The starting design is an 89-residue minibinder whose first strand lies along a strand of the target, the conserved virulence factor B first S1 domain-containing protein from Bacteroidota. Its helices cover aromatic side chains nearby.

Target sequence: MEIGKTNRLKAARTTEFGFFLVDEEGNEVLLPNAYVSEELKLDDEIDVFIYRDSENRIVATTLKPYVELEEFAYLKVNQVNKFGAFLDWGLLKDLMVPFSEQNERMEEGNSYVIFMFMDESS

Starting design: GISISIIPVVIFKGKKNPEELLESLKDLLNIVKKNKIEELSKFSREDLEIMKEIMEEAEEYAERKGYTELLSLVRQIIEILEEALEKLQ

The two are predicted to dock like this:
Amino acid sequence: MEIGKTNRLKAARTTEFGFFLVDEEGNEVLLPNAYVSEELKLDDEIDVFIYRDSENRIVATTLKPYVELEEFAYLKVNQVNKFGAFLDWGLLKDLMVPFSEQNERMEEGNSYVIFMFMDESS
Amino acid sequence: GISISIIPVVIFKGKKNPEELLESLKDLLNIVKKNKIEELSKFSREDLEIMKEIMEEAEEYAERKGYTELLSLVRQIIEILEEALEKLQ
């Protein structure tokens, strides 16, 4: 499965927290209850976006962000605080952009072209 | 280990209509990823030069941050843009 992208995964088992979805290699990811539809059943295949949540856990959502990994997008800044800018990318929580990642300071209410990427360190 | 960074590259202030530029950048990226370099002929010299300038700023950013995979991608795109500009001579 690919983090930062839409994946087609199979609903493998249920828990009190949601469904665990599985890829062809047996890797699992949680689809939290908030995204589980009434129609979802075991062995169904569904398209989900996989990302890291605020607690750095890998989770799935059925929502579609406006941008995925290795794409450009034009996103609106919903708010700026002492930590950085928060951009509307279509999910329940905004995409947080620290000041250190900004070429120029982003301003609330403005929209900016961004490029989303993942850097590998090893 | 593997780390994941979401890096917004603030590419514009005051140049072209942001939405037109976004579409051009999406097209460029798709052309590069699918190796359809001949399709770059749809861009004017001015458009190619603007996009190259943007990629050069992204290159400087990636070098400063140590983002090796972003740097590799951006350098590939710059090289392709340079070749396209040469053919328009």

Binder helix 1 rests on target F72 and Y74, helix 3 reaches the target loop around E101, and helix 4 covers target F115 and F117. The structures and all effects on binding are computed, presumably sensible guesses rather than measurements. Each mutant is built from, and compared with, the incumbent, the best design so far. Mutated positions are always the binder's.

## Mutant 1

G1 grazes the target's tail, L22 touches target F72 and A73, and Y67 hydrogen-bonds to target E101. What follows from G to S at position 1, L to M at position 22 and Y to H at position 67?

Prediction: The set is expected to hurt. M22 trades target F72 for Y74, and H67 keeps only target F117. Thinner coverage at either site may be responsible.

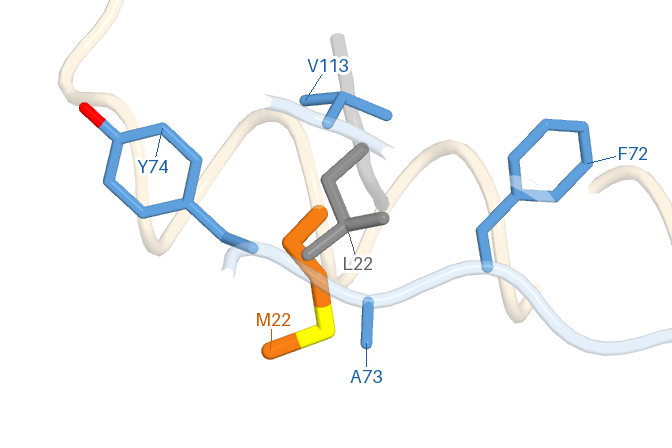
L to M at position 22, old side chain gray and new orange, with target F72, A73, Y74 and V113 in blue. Throughout, dashed lines are the polar contacts of just the one model drawn; the text counts only contacts that most of the models share.

## Mutant 2

S5 only brushes target F117 to D119, and V9 target N103 and V113. What about S to R at position 5 with V to I at position 9?

Prediction: This pair is expected to help, and becomes the incumbent. R5 forms salt bridges with target E101 and D119, while I9 reaches target F72. Their backbones hydrogen-bond to target F117 and V113 respectively, suggesting better strand pairing, though neither mutation can be credited alone.

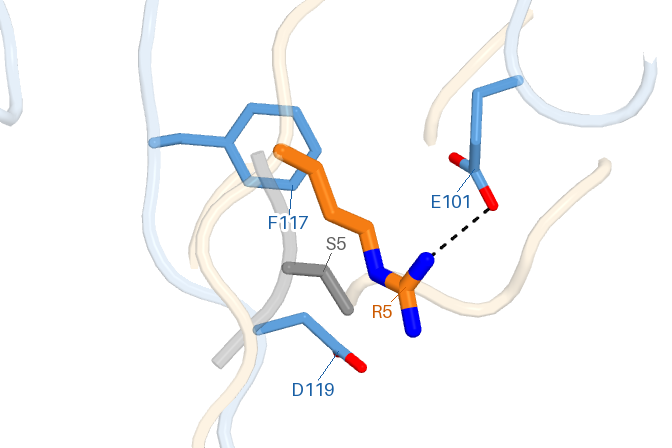
S to R at position 5, with target E101, F117 and D119.

## Mutant 3

I4 touches target I3 and M116, R5 holds its salt bridges, and L25 meets target F72. How do I to Q at position 4, R to E at position 5 and L to A at position 25 fare?

Prediction: They are expected to hurt badly. The binder cannot be placed reliably. Plausibly, E5 repels the target's acids while the other mutations remove hydrophobic contact.

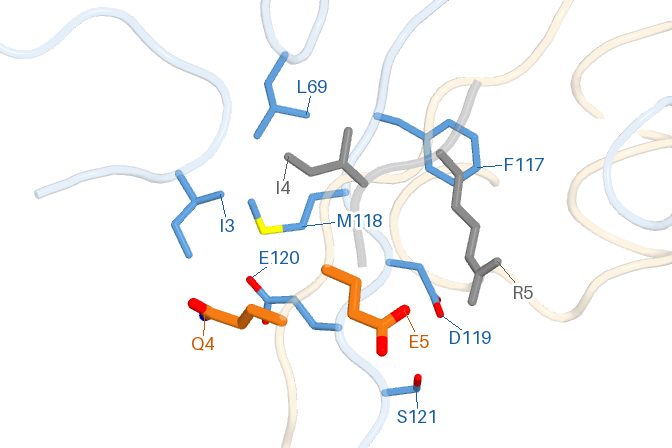
I to Q at position 4 and R to E at position 5, overlaid on the incumbent's pose near target I3, F117 and D119.

## Mutant 4

R5 pairs with the target's acids, while in helix 1, P18 touches target Y74 and L22 target F72. What comes of R to V at position 5, P to I at position 18 and L to M at position 22?

Prediction: Little difference is expected, so the incumbent stays. V5 retains target F117 and makes a backbone bond to F115, I18 keeps target Y74, and M22 adds target Y74 and V113. Either the salt bridges are dispensable, or strand-friendly valine and extra packing may compensate.

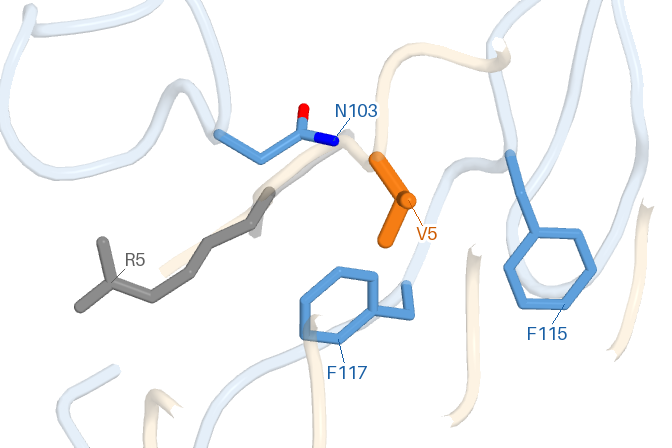
R to V at position 5, the old binder overlaid on the new pose, with target N103, F115 and F117.

## Mutant 5

In helix 3, E57 skims target N103 and K65 hydrogen-bonds to the backbone of target S100. Do E to D at position 57 and K to E at position 65 matter?

Prediction: The pair is expected to hurt severely. No dependable complex emerges. Glutamate cannot donate lysine's hydrogen bond and probably repels target E101.

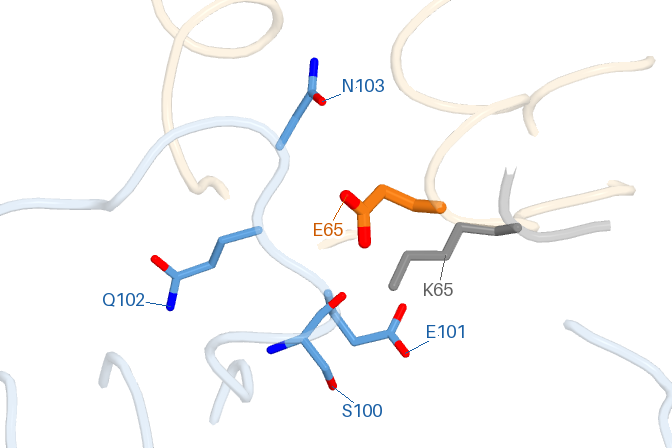
K to E at position 65, overlaid on the incumbent's pose beside target S100 to N103.

## Mutant 6

G1 now makes a backbone bond to target S121, K33 a salt bridge with target E70, and K65 its bond to target S100. What happens with G to N at position 1, K to N at position 33 and K to L at position 65?

Prediction: These too are expected to hurt greatly, leaving the binder's placement uncertain. Losing K65 is shared with the previous mutant, which makes it a suspect without proving the case.

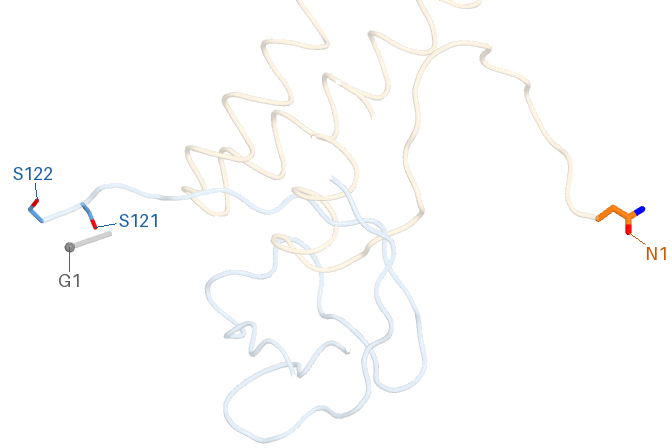
G to N at position 1, overlaid on the incumbent's pose near target S121 and S122.

## Mutant 7

L25 leans on target F72, and L70 on target F115 and F117. What of L to N at position 25 and L to M at position 70?

Prediction: Together they are expected to hurt a great deal. Both keep their partners, although binder K26 leaves target F72. The contacts explain little, but burying polar asparagine against an aromatic ring is probably costly.

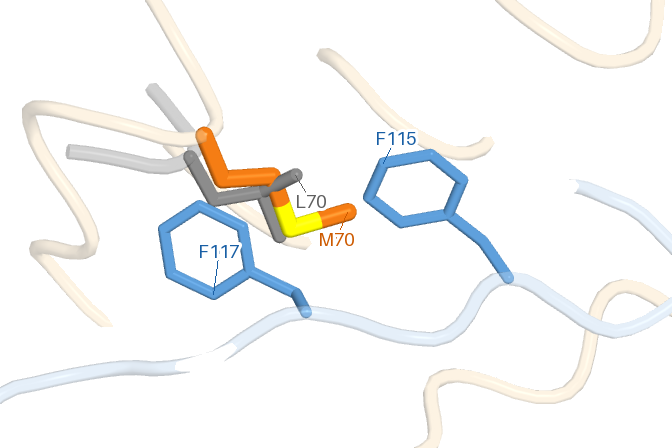
L to M at position 70, with target F115 and F117.

## Mutant 8

L22 and M55 approach target F72 from different helices. How does the design take L to E at position 22 and M to A at position 55?

Prediction: This is expected to hurt sharply. With no trustworthy arrangement to inspect, the likely causes are a buried charge and a cavity beside the ring.

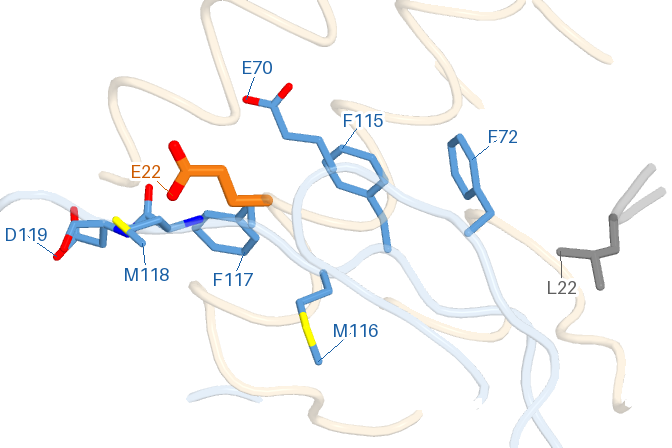
L to E at position 22, overlaid on the incumbent's pose, with target E70, F72 and F115.

## Mutant 9

I2 touches target M118 and R52, loop residue Y67 bonds to target E101, and E69 sits against target E120. Where do I to E at position 2, Y to W at position 67 and E to L at position 69 lead?

Prediction: The trio is expected to help and is carried forward. E2 keeps target M118, W67 spreads over target E101, F117 and D119, and L69 touches target E120. Relief of like-charge repulsion at position 69 and the broader ring may both contribute.

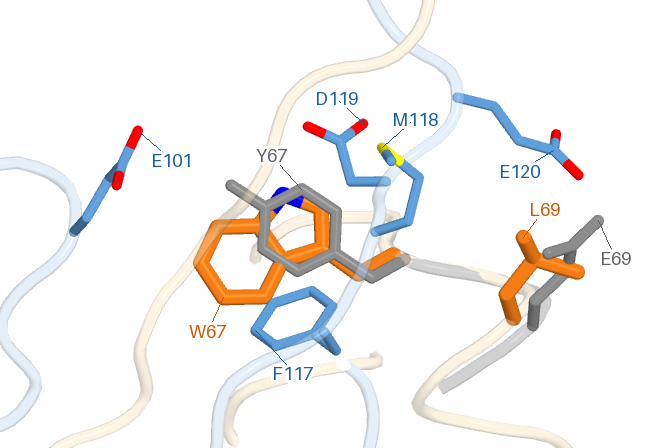
Y to W at position 67 and E to L at position 69, with target E101, F117, D119 and E120.

## Mutant 10

E2 touches target M118, S3 pairs with the backbone of target D119, and L70 covers target F115 and F117. What results from E to K at position 2, S to P at position 3 and L to P at position 70?

Prediction: The combination is expected to hurt. K2 adds target E120 and P3 keeps a backbone bond, but P70 loses target F115, and binder I4 and I6 shed contacts. Rigid prolines may distort the fit.

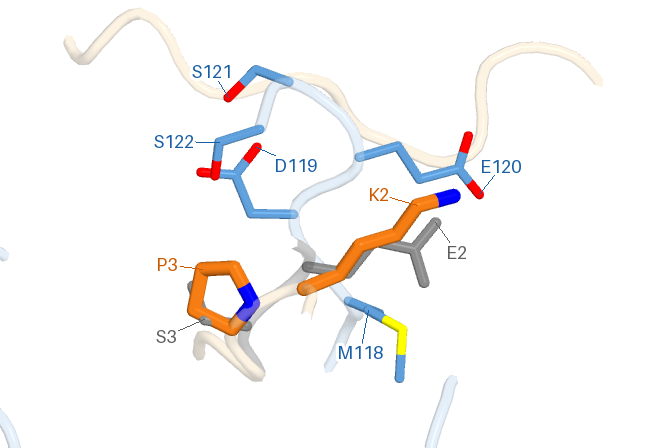
E to K at position 2 and S to P at position 3, with target M118 to S122.

## Mutant 11

R5 bridges to target E101 and D119, and K33 to target E70. What do R to G at position 5 and K to F at position 33 do?

Prediction: They are expected to hurt heavily. G5 hardly reaches target F117, and F33 merely rests against target E70. Since valine is tolerated in mutant 4, glycine's flexibility and missing side chain may matter more than the lost charge.

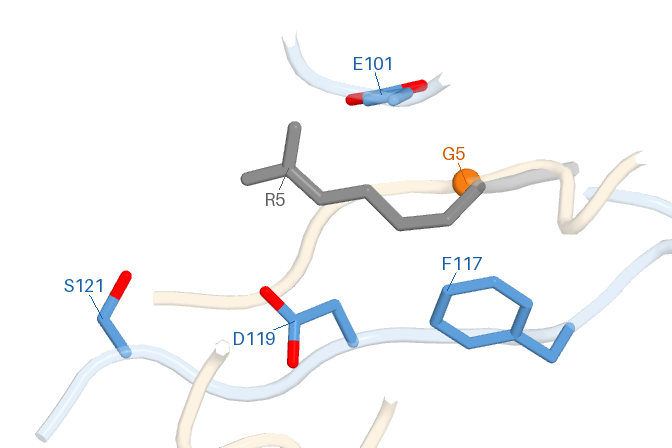
R to G at position 5, with target E101, F117, D119 and S121.

## Mutant 12

I6 nestles among target L95, V97, I114 and M116, while I9 and L25 touch target F72. How about I to R at position 6, I to V at position 9 and L to N at position 25?

Prediction: This set is expected to hurt badly. No reliable binding geometry appears. Arginine probably suits the greasy pocket poorly, though N25 is again a suspect.

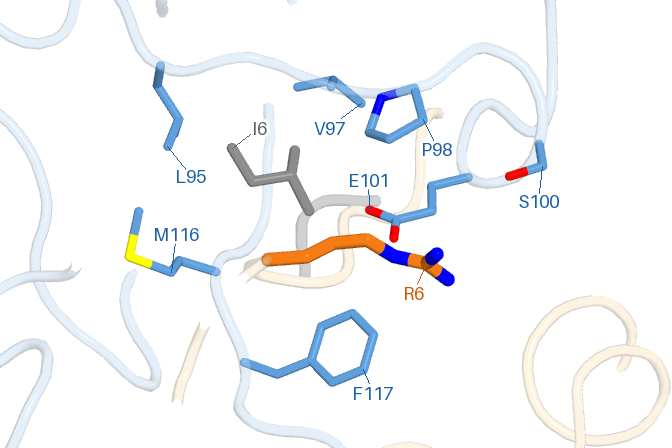
I to R at position 6, overlaid on the incumbent's pose, with target L95, V97 and M116.

## Mutant 13

G1 skims the target's tail, I4 touches target L69, M116 and M118, and L73 meets target F115. What follows G to R at position 1, I to L at position 4 and L to D at position 73?

Prediction: The mutations are expected to hurt severely. L4 touches target I3 and M118, and D73 makes no lasting contact. Replacing hydrophobic cover on target F115 with a charge seems the likeliest cause.

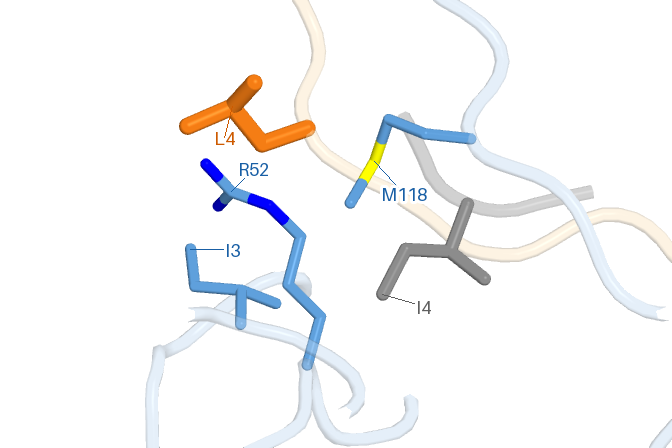
I to L at position 4, the old binder overlaid on the new pose, with target I3, R52 and M118.

## Mutant 14

Y61 hydrogen-bonds to the target backbone from S100 to Q102, whereas L21 and E86 have no stable target partner. What of L to A at position 21, Y to W at position 61 and E to K at position 86?

Prediction: As a group, they are expected to hurt. W61 lies against target E101 to N103 without those bonds. That might cost something, but A21 could instead loosen the binder's own fold.

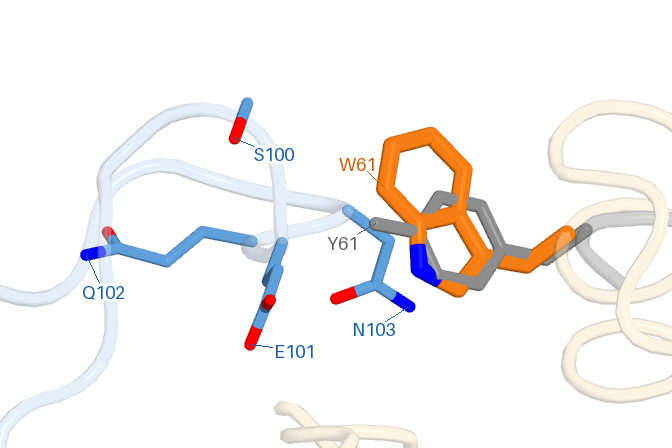
Y to W at position 61, with target S100 to N103.

## Mutant 15

K26 lies against target F72, and K33 bridges to target E70. Do K to R at position 26 and K to H at position 33 shift the balance?

Prediction: The exchange is expected to be about neutral, and is not kept. R26 bonds to the backbone of target F72, while H33 loses touch with the target. The salt bridge appears replaceable.

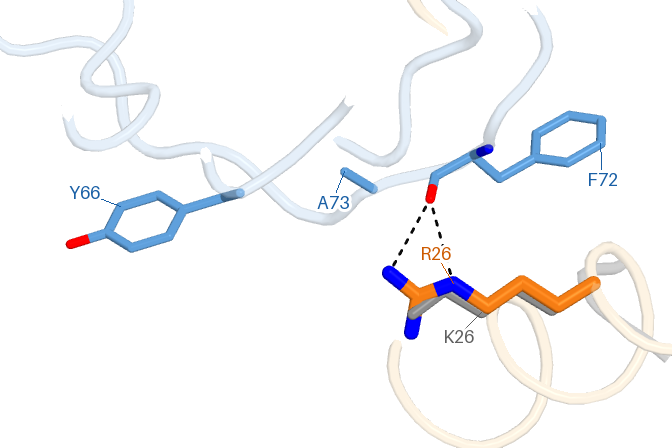
K to R at position 26, with target Y66, F72 and A73.

## Mutant 16

E2 touches target M118, I7 touches target F117 and pairs with F115, and Y61 bonds to the target loop. What comes of E to K at position 2, I to M at position 7 and Y to W at position 61?

Prediction: These are expected to help, giving a new incumbent. K2 extends to acidic target D119 and E120, M7 adds packing against target F115, and W61 lies along the loop. Charge matching and fuller aromatic cover are plausible reasons. K2 and W61 each appear in a losing mutant too, so their companions seem to matter.

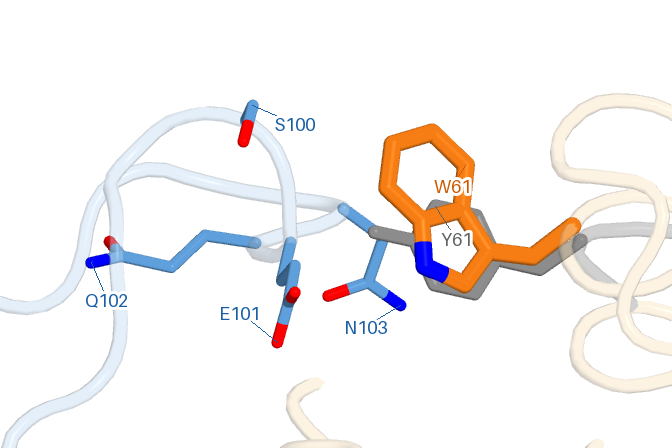
Y to W at position 61, beside target S100, E101, Q102 and N103.

## Mutant 17

I6 fills its hydrophobic pocket, W67 covers target E101, F117 and D119, and I77 has no regular target contact. How do I to V at position 6, W to R at position 67 and I to M at position 77 fare?

Prediction: The change is expected to hurt. R67 gains salt bridges with target E101 and D119, but V6 no longer reaches target M116, and M77 only grazes target F72. Lost packing may outweigh the new charge pairs.

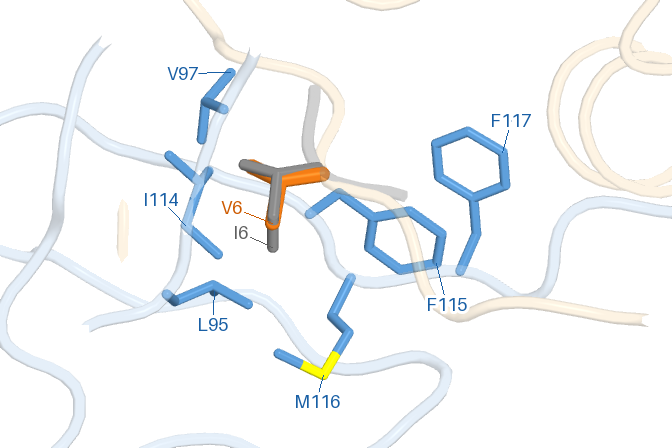
I to V at position 6, with target L95, V97, I114 and M116.

## What the target wants

The best design is mutant 16, predicted to bind far better than the start. It carries K2, R5, M7, I9, W61, W67 and L69.

Final design: GKSIRIMPIVIFKGKKNPEELLESLKDLLNIVKKNKIEELSKFSREDLEIMKEIMEEAEEWAERKGWTLLLSLVRQIIEILEEALEKLQ

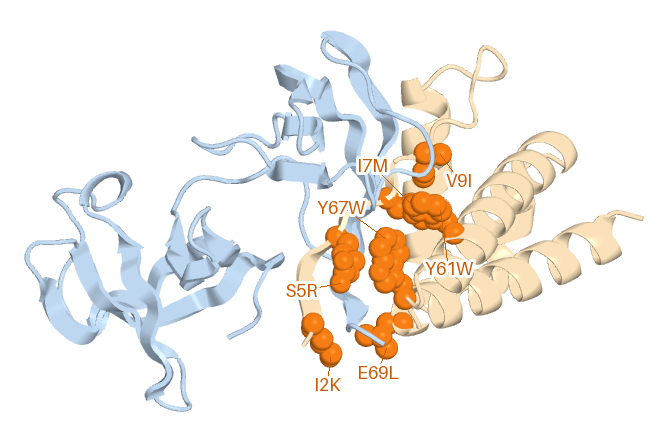
The final complex, target pale blue and binder pale orange, with side chains that differ from the start as orange spheres.

The predictions favor a binder strand whose odd positions from 1 to 9 pair with the target backbone from S121 to V113. They favor sizeable hydrophobic side chains at binder positions 4, 6, 7 and 9, with isoleucine filling the pocket at 6. Nonpolar residues at binder positions 22, 25 and 55 should surround target F72, and leucines at 70 and 73 should cover target F115.

Near the target's acidic residues, the favored binder has lysine at 2 and 65, arginine at 5 (though valine can be tolerated), large aromatics at 61 and 67, and an uncharged residue at 69. Because the mutations come in groups, each preference is an inference. The predictions argue against glycine at 5, prolines at 3 and 70, acids facing target E101, and polar or charged side chains buried in the hydrophobic patches.